# Antibody Fv design against a bacterial polymerase/histidinol phosphatase N-terminal domain-containing protein

Target sequence: MVYDFHTHTLLSDGEFSPIELIRRALVNNYRAIALTDHASLGELPRIIQETTEACALARSHWNIFAIPGIELTHVPAYAIAEAAKKAKELGAWIVVVHGERE

Starting Fv, numbered sequentially along each chain: VH: EVQLVQSGGGLVQPGRSLRLSCTASGFDFSFFYMSWVRQAPGKGLEWVGFIDDAAAGYTTEYAASVKGRFTISRDDSKSIAYLQMNSLKTEDTAVYYCTRLDLVSSYWGQGTLVTVSS VL: DVVMTQSPLSLPVTPGEPASISCRSSQSVEKIFGFSRLDWYLQKPGQSPQLLIYLASHRASGVPDRFSGSGSGTDFTLKISRVEAEDVGVYYCMQKDASYRVTFGPGTKVDIK

The two are predicted to dock like this:
Amino acid sequence: MVYDFHTHTLLSDGEFSPIELIRRALVNNYRAIALTDHASLGELPRIIQETTEACALARSHWNIFAIPGIELTHVPAYAIAEAAKKAKELGAWIVVVHGERE
Amino acid sequence: EVQLVQSGGGLVQPGRSLRLSCTASGFDFSFFYMSWVRQAPGKGLEWVGFIDDAAAGYTTEYAASVKGRFTISRDDSKSIAYLQMNSLKTEDTAVYYCTRLDLVSSYWGQGTLVTVSS
Amino acid sequence: DVVMTQSPLSLPVTPGEPASISCRSSQSVEKIFGFSRLDWYLQKPGQSPQLLIYLASHRASGVPDRFSGSGSGTDFTLKISRVEAEDVGVYYCMQKDASYRVTFGPGTKVDIK
């Protein structure tokens, strides 16, 4: 099973709409993907709602574990924990902190 | 609305064969793996096996108790999954369910009783 | 092969009181994105099984918030905060591996005493 848990869509700096990215992942034999667009604090509700809806739509049409998430970007270090908690309350399944994978 | 409607089943003697059908509607069947689960009378649920989609090459897996005797297949043009049961034994007596087991949801057929008795 | 066990196997309950069901796996349950691939099903009398909880702790669509799941590794718990009459049936835990192979627990029969 092939996974990609750190991806970006047109909601931030990626090339494809959320649903198009998921479809392309399916075509490339991915069975799991997380949509983790860059988001600042003010963008969380919009990005999480749009990725949640796209992931649910994708799961209703394809055999893929698509989950909504975000990558916290430009959040002061002292606010990261609270921002991650808020993101999960808004419906994000995974929260990536910008540069976490460096 | 996702629906899985089962047909087939009935009373059959040991050593004989039976084929169960599961007709899917309300979703694009060709994109989903399909599973079979059975339940002997008064007993718990037992996984039988699955068949994956075309992109995965229609690969199958089976529980040890049925491997070599049961074959799962599908016809994507008709949206039907099949369970071919050969060399039936009395311990195969059960209600058989076809299922679509997603990671965050599941859909089950109504169940089909198969009775294997002499 | 993974073996699933449940405790208790029979659970008589009084409506309005809490209930708890334990599920144990012989091997650590596989994770995806940090979520344990452990589900809970309810089979009401005469019905097909219904998904209650997926990924150990997430309620399926339409499932009341009195149902909650927890646990990781080999030990998982389903809790009903206040049992209602419609909650009668058999509860199964189920693990699912990366190859889509599935193992059910033996079931816990919940009945009104």

The structures and the changes in binding described here are all computed predictions, not measurements.

1. The first step makes two heavy-chain replacements, Phe31→Asp/Asp53→Phe. In the starting design, Phe31 of CDR-H1 rests against target Leu26 and Trp62 and shares a backbone hydrogen bond with target Asn63, while Asp53 of CDR-H2 forms a salt bridge with target Arg31. Predicted binding is greatly reduced, and the starting design is retained. The variant has no reliable placement on the target. Losing an aromatic contact and a charge pair could each be costly, but this step cannot separate them.

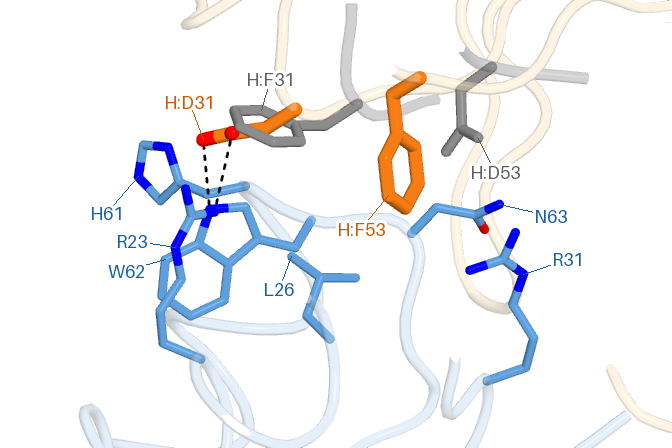
Heavy-chain Phe31→Asp/Asp53→Phe near target Leu26, Arg31, Trp62 and Asn63, with old side chains in gray, new ones in orange and target residues in blue. Here and below, any dashes link polar atoms that lie close in one sampled model; only those that persist from model to model count as bonds in the text.

2. Heavy-chain Ala55→Gln lengthens a CDR-H2 side chain that has no consistent contact with the target. The replacement is expected to enhance affinity, and the variant becomes the best design so far. Gln55 hydrogen-bonds to target Asn29 and to the backbone of target Leu26, while heavy-chain Tyr33 loses its contact with target Asn63. The gain probably comes from an amide that can reach polar partners unavailable to a methyl group.

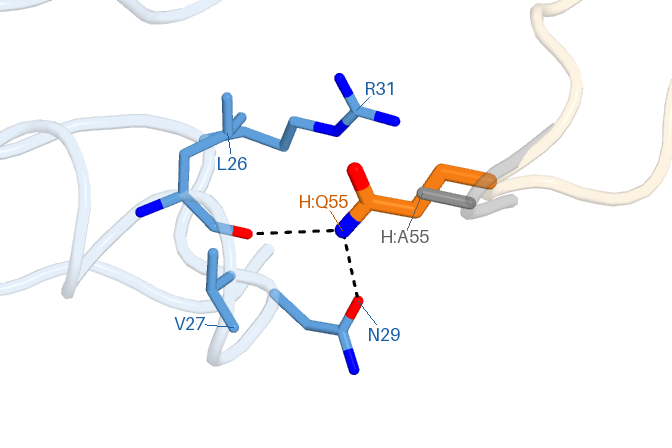
Heavy-chain Ala55→Gln with target Leu26, Val27, Asn29 and Arg31.

3. In CDR-H1, heavy-chain Phe32→Pro replaces a ring that lies against target His61, Trp62 and Asn63. Predicted affinity decreases sharply, so Phe32 stays. No dependable bound arrangement emerges for the variant. Proline offers much less surface than phenylalanine and also constrains the backbone, and either could upset the fit of this loop.

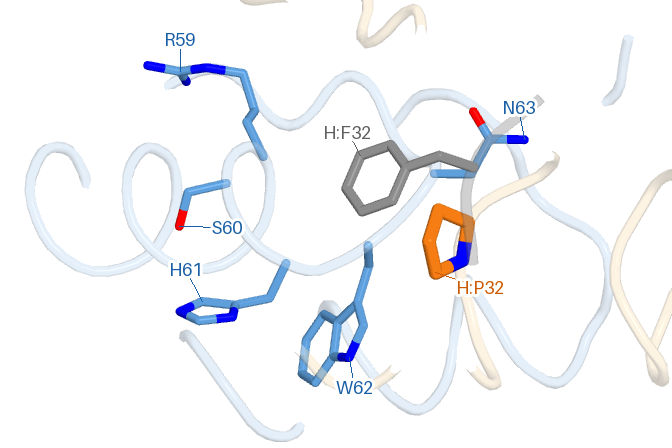
Heavy-chain Phe32→Pro beside target His61, Trp62 and Asn63.

4. Light-chain Phe33→Lys changes a CDR-L1 residue nestled among target Asp4, Phe5, Ala32, Ile33, Phe65, Ile67 and Ile94. This is predicted to destabilize the complex severely and is not kept. Where the Fv would sit becomes uncertain. The patch is largely hydrophobic strand surface, so lysine would probably have to bury its charge while filling the space less well than the ring. The nearby target Asp4 apparently does not compensate.

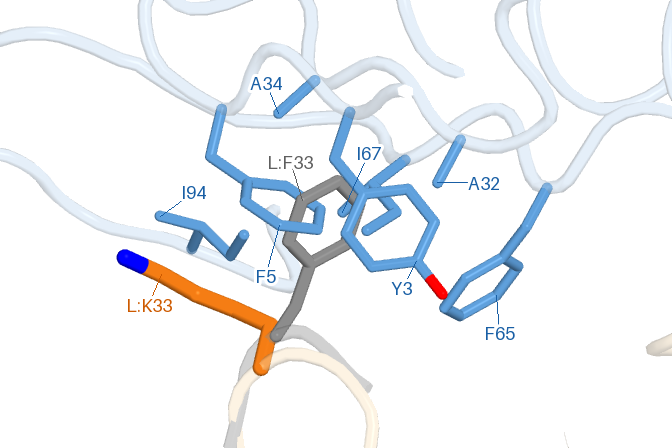
Light-chain Phe33→Lys among target Phe5, Ala32, Phe65, Ile67 and Ile94.

5. Heavy-chain Arg100→Glu reverses the charge of a CDR-H3 residue that only grazes target Arg59. There is a large decrease in predicted affinity, and Arg100 is retained. The variant lacks a well-defined binding mode, although an acid near a target arginine might look attractive. So slight a contact does not explain the result. One possibility is that Arg100 supports the shape of its own loop.

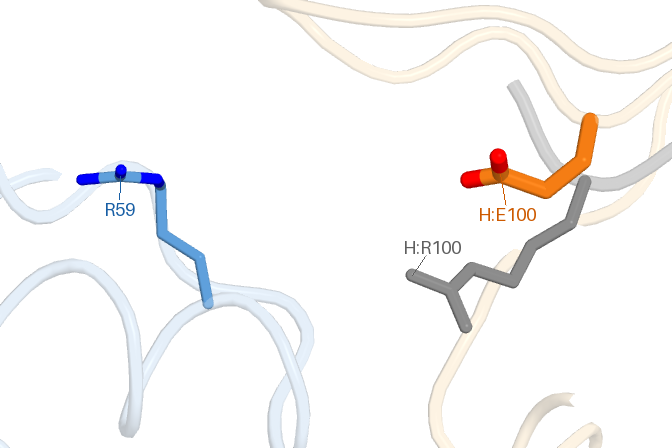
Heavy-chain Arg100→Glu with target Arg59.

6. Heavy-chain Phe32→Asp puts a small acid in place of the ring that meets target His61, Trp62 and Asn63. The change is expected to reduce affinity greatly, leaving the best design so far as it is. No new contacts can be assigned with confidence. Aspartate does not restrict the backbone as proline does, so loss of the ring is a plausible cause common to both variants.

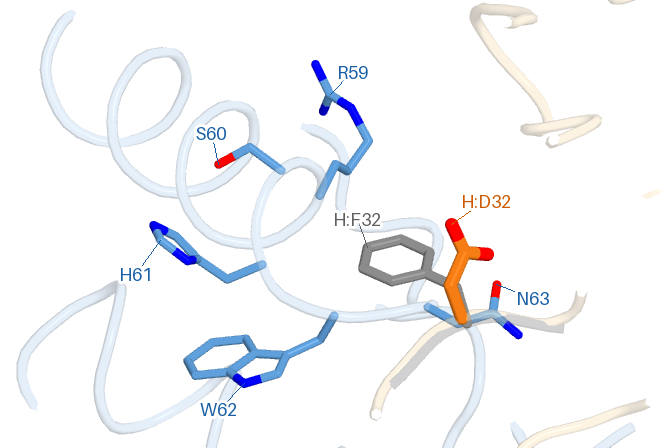
Heavy-chain Phe32→Asp, laid onto the earlier design's pose, with target residues Arg59 through Asn63.

7. Heavy-chain Phe32→Tyr adds a hydroxyl to the same ring, next to target His61, Trp62 and Asn63. Predicted binding is strongly reduced, and the replacement is dropped. Even this conservative change leaves the complex without a trustworthy geometry. Aromatic character alone therefore seems insufficient: the site may have no room for the hydroxyl, or no hydrogen-bond partner for it.

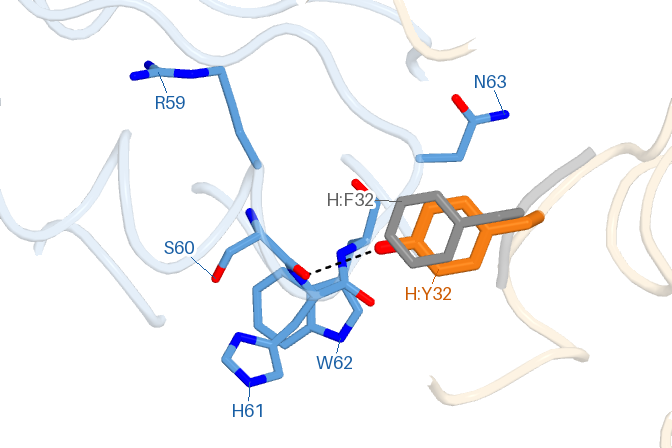
Heavy-chain Phe32→Tyr alongside target Ser60, His61, Trp62 and Asn63.

8. Heavy-chain Phe31→Val shortens the side chain that contacts target Leu26 and Trp62, at a residue whose backbone bonds to target Asn63. The complex is predicted to be heavily destabilized, so Phe31 remains. The Fv can no longer be positioned reliably. Valine is hydrophobic but probably too short to cover the same surface. This single replacement shows that position 31 is sensitive in its own right, while the role of heavy-chain Asp53 in step 1 stays unresolved.

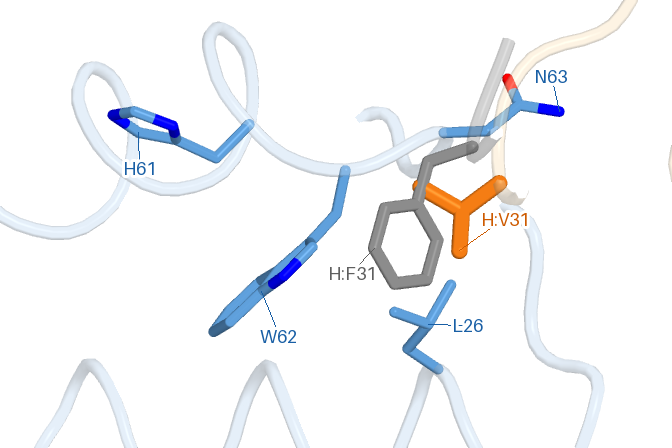
Heavy-chain Phe31→Val near target Leu26, Trp62 and Asn63.

9. This step combines heavy-chain Phe32→Leu/light-chain Phe35→Leu. The first ring touches target His61, Trp62 and Asn63, and the second, in CDR-L1, leans on target Trp93. Predicted affinity decreases steeply, and neither replacement is carried forward. The bound arrangement is again uncertain. Leucine may be a poor substitute for a flat ring against tryptophan. Given the sensitivity of heavy-chain position 32, that change could account for the whole loss, but neither is tested alone.

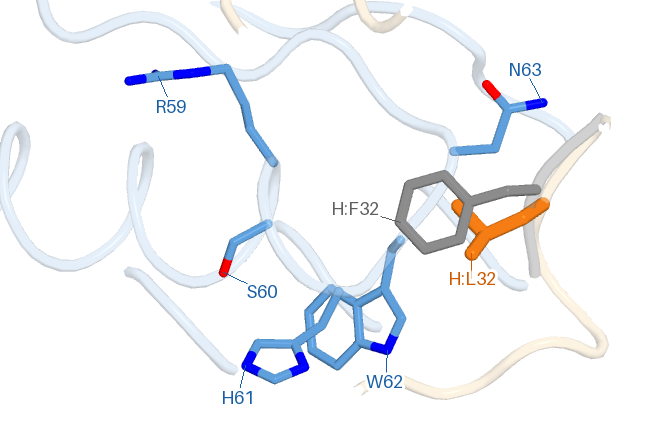
Heavy-chain Phe32→Leu with target His61, Trp62 and Asn63.

10. Heavy-chain Leu103→Gln introduces a polar side chain where CDR-H3 meets target Phe65. Predicted binding is improved, and this becomes the best design so far. Gln103 still lies against target Phe65. Elsewhere, heavy-chain Tyr33 regains its contact with target Asn63, and heavy-chain Asp52 forms a salt bridge with target Arg31. Glutamine may preserve the packing through its methylene groups while its amide tolerates solvent, letting neighboring loops settle a little differently.

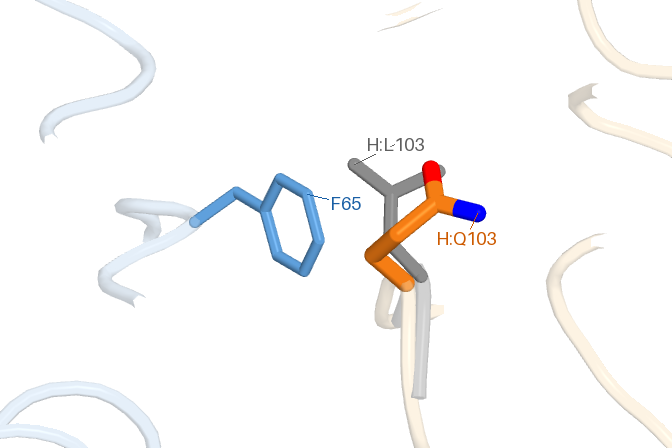
Heavy-chain Leu103→Gln beside target Phe65.

11. Light-chain Leu55→Ile shifts the branch point of a CDR-L2 side chain that touches target Phe65 and Trp93. Predicted binding is essentially unchanged, and Leu55 is kept. Isoleucine reaches both of the same rings, suggesting that either aliphatic shape serves. The salt bridge from heavy-chain Asp52 to target Arg31 disappears at no evident cost, which argues against it as the main source of the gain in step 10.

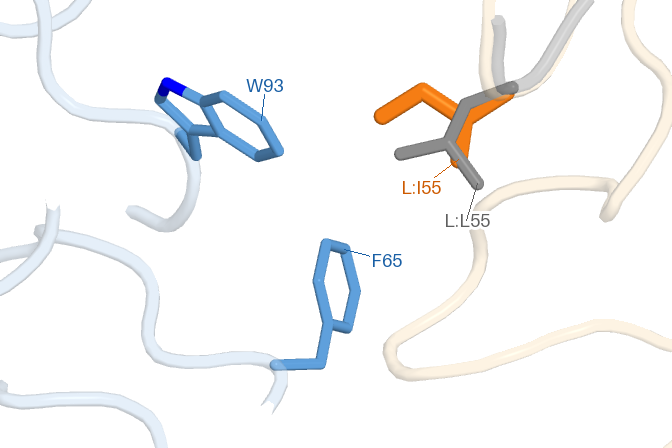
Light-chain Leu55→Ile with target Phe65 and Trp93.

12. Light-chain Tyr54→Leu alters a framework residue in contact with target Trp93. Little change in affinity is expected, so the best design so far keeps Tyr54. Leucine maintains the contact, and heavy-chain Val104 now reaches target Trp93 too, while the heavy-chain Asp52 salt bridge is again lost. Nonpolar bulk appears to be enough at this position, with or without a ring.

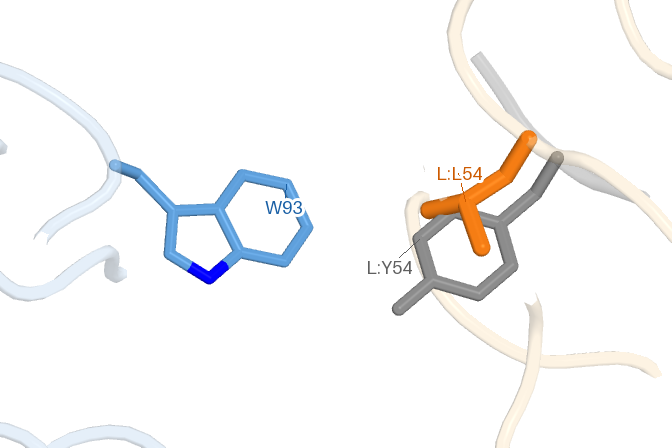
Light-chain Tyr54→Leu next to target Trp93.

13. Heavy-chain Gln103→Leu/light-chain Ala98→Ser restores the original residue opposite target Phe65 and adds a hydroxyl where CDR-L3 contacts target Met1. The pair is expected to reduce affinity and is set aside. Leu103 still meets target Phe65, but Ser98 only brushes target Met1. Undoing step 10 probably contributes to the loss, so the effect of serine itself is uncertain.

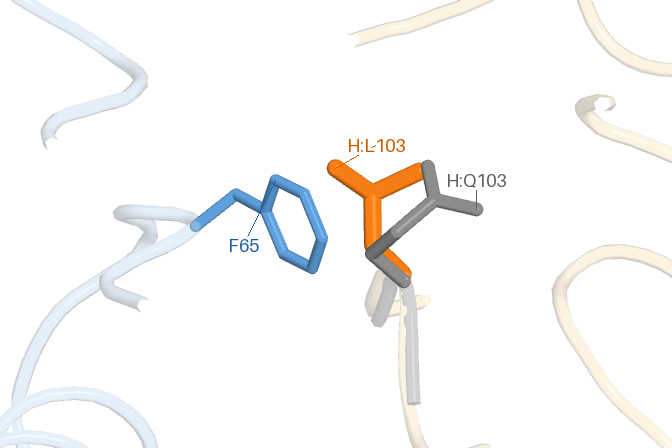
Heavy-chain Gln103→Leu with target Phe65.

14. Heavy-chain Asp102→Thr/light-chain Ala98→Asp removes an acid from CDR-H3 and adds one to CDR-L3. Beforehand, Asp102 has only marginal contact with target Arg59, and Ala98 sits against target Met1. Together they are predicted to stabilize the complex, and both enter the best design so far. Thr102 just skims target Asn63. Asp98 keeps the contact with target Met1 and hydrogen-bonds to target Tyr3, which also gains a hydrogen bond from light-chain Arg37. These polar contacts may help, but so may removing the heavy-chain charge, and neither replacement can be credited alone.

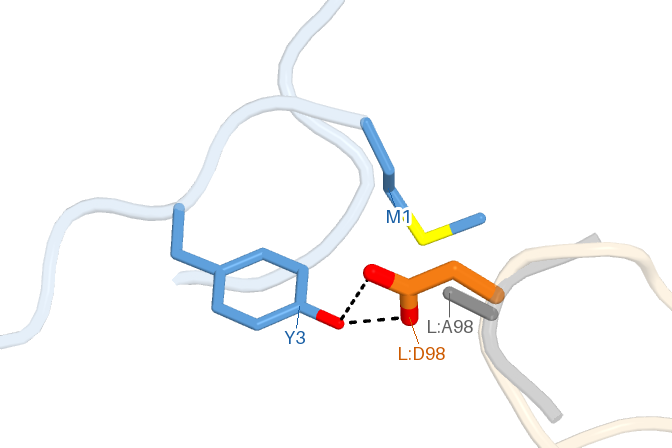
Light-chain Ala98→Asp near target Met1 and Tyr3.

15. Light-chain Arg37→Lys exchanges one basic residue for another at the CDR-L1 position that hydrogen-bonds to target Tyr3. Predicted affinity stays about level, and Arg37 is retained. Lysine makes no persistent contact with the target. Light-chain Ile32 also loses touch with target Tyr3, and light-chain Asp98 loses both target Met1 and Tyr3. That so much can go without a clear penalty suggests that this part of the interface contributes less than its contacts imply.

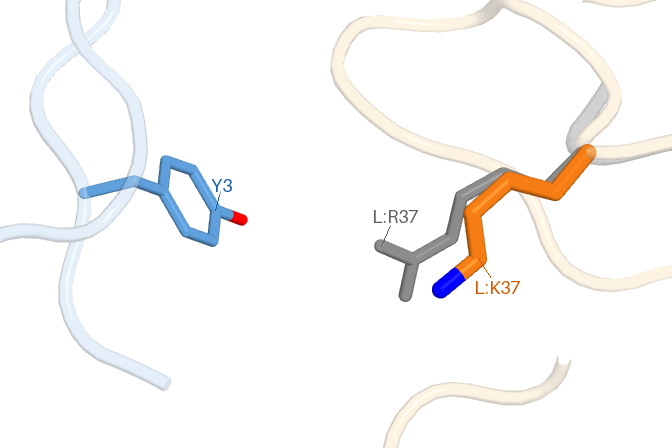
Light-chain Arg37→Lys beside target Tyr3.

16. Light-chain Asp98→Leu substitutes a nonpolar side chain of similar shape for the acid that touches target Met1 and hydrogen-bonds to target Tyr3. Predicted affinity decreases, so Asp98 stays. Leucine still contacts target Met1, but the hydrogen bonds to target Tyr3 from this position and from light-chain Arg37 are gone. Step 15 loses the same bonds without harm, so they do not fully explain the result. Aspartate's charge or its compatibility with solvent may also matter.

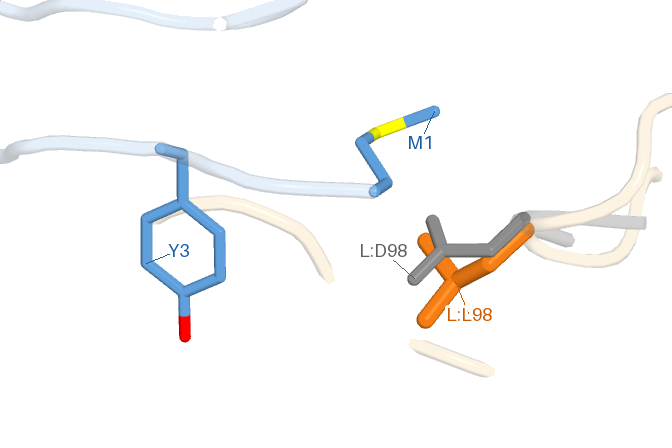
Light-chain Asp98→Leu with target Met1 and Tyr3.

The best design overall is the one from step 14: VH: EVQLVQSGGGLVQPGRSLRLSCTASGFDFSFFYMSWVRQAPGKGLEWVGFIDDAQAGYTTEYAASVKGRFTISRDDSKSIAYLQMNSLKTEDTAVYYCTRLTQVSSYWGQGTLVTVSS VL: DVVMTQSPLSLPVTPGEPASISCRSSQSVEKIFGFSRLDWYLQKPGQSPQLLIYLASHRASGVPDRFSGSGSGTDFTLKISRVEAEDVGVYYCMQKDDSYRVTFGPGTKVDIK

It carries heavy-chain Ala55→Gln/Asp102→Thr/Leu103→Gln and light-chain Ala98→Asp. Its predicted binding is greatly improved over the starting design, and its interface is modelled with moderate confidence.

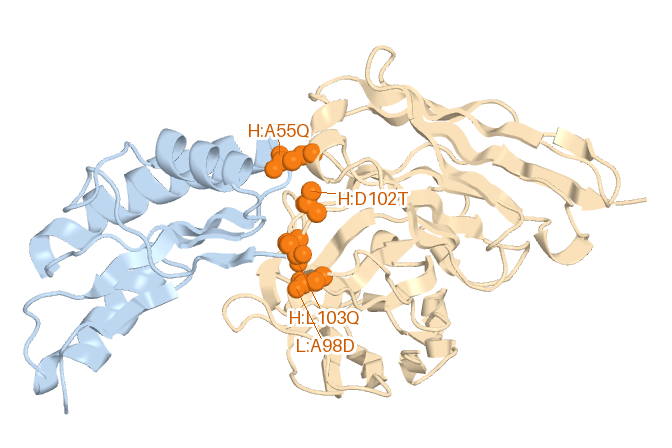
The whole final complex, with the target in pale blue, the Fv in pale orange and the side chains that differ from the start as orange spheres.

Against this target, the predictions favor phenylalanine anchors on two patches. Heavy-chain Phe31 and Phe32 cover the area around target Trp62, and light-chain Phe33 fills the hydrophobic surface around target Phe5, Phe65 and Ile67. Heavy-chain Arg100 is also worth preserving despite its minimal contact. Near target Trp93 there is more latitude, with tyrosine or leucine accepted at light-chain position 54 and leucine or isoleucine at 55.

Around these anchors, the predictions favor polar side chains: glutamine at heavy-chain position 55 to reach target Asn29 and the Leu26 backbone, glutamine at heavy-chain position 103 against target Phe65, and light-chain Asp98 together with heavy-chain Thr102. They argue against shrinking heavy-chain Phe31, replacing heavy-chain Phe32 even with tyrosine, putting a positive charge at light-chain position 33, reversing the charge of heavy-chain Arg100, or exchanging light-chain Asp98 for leucine.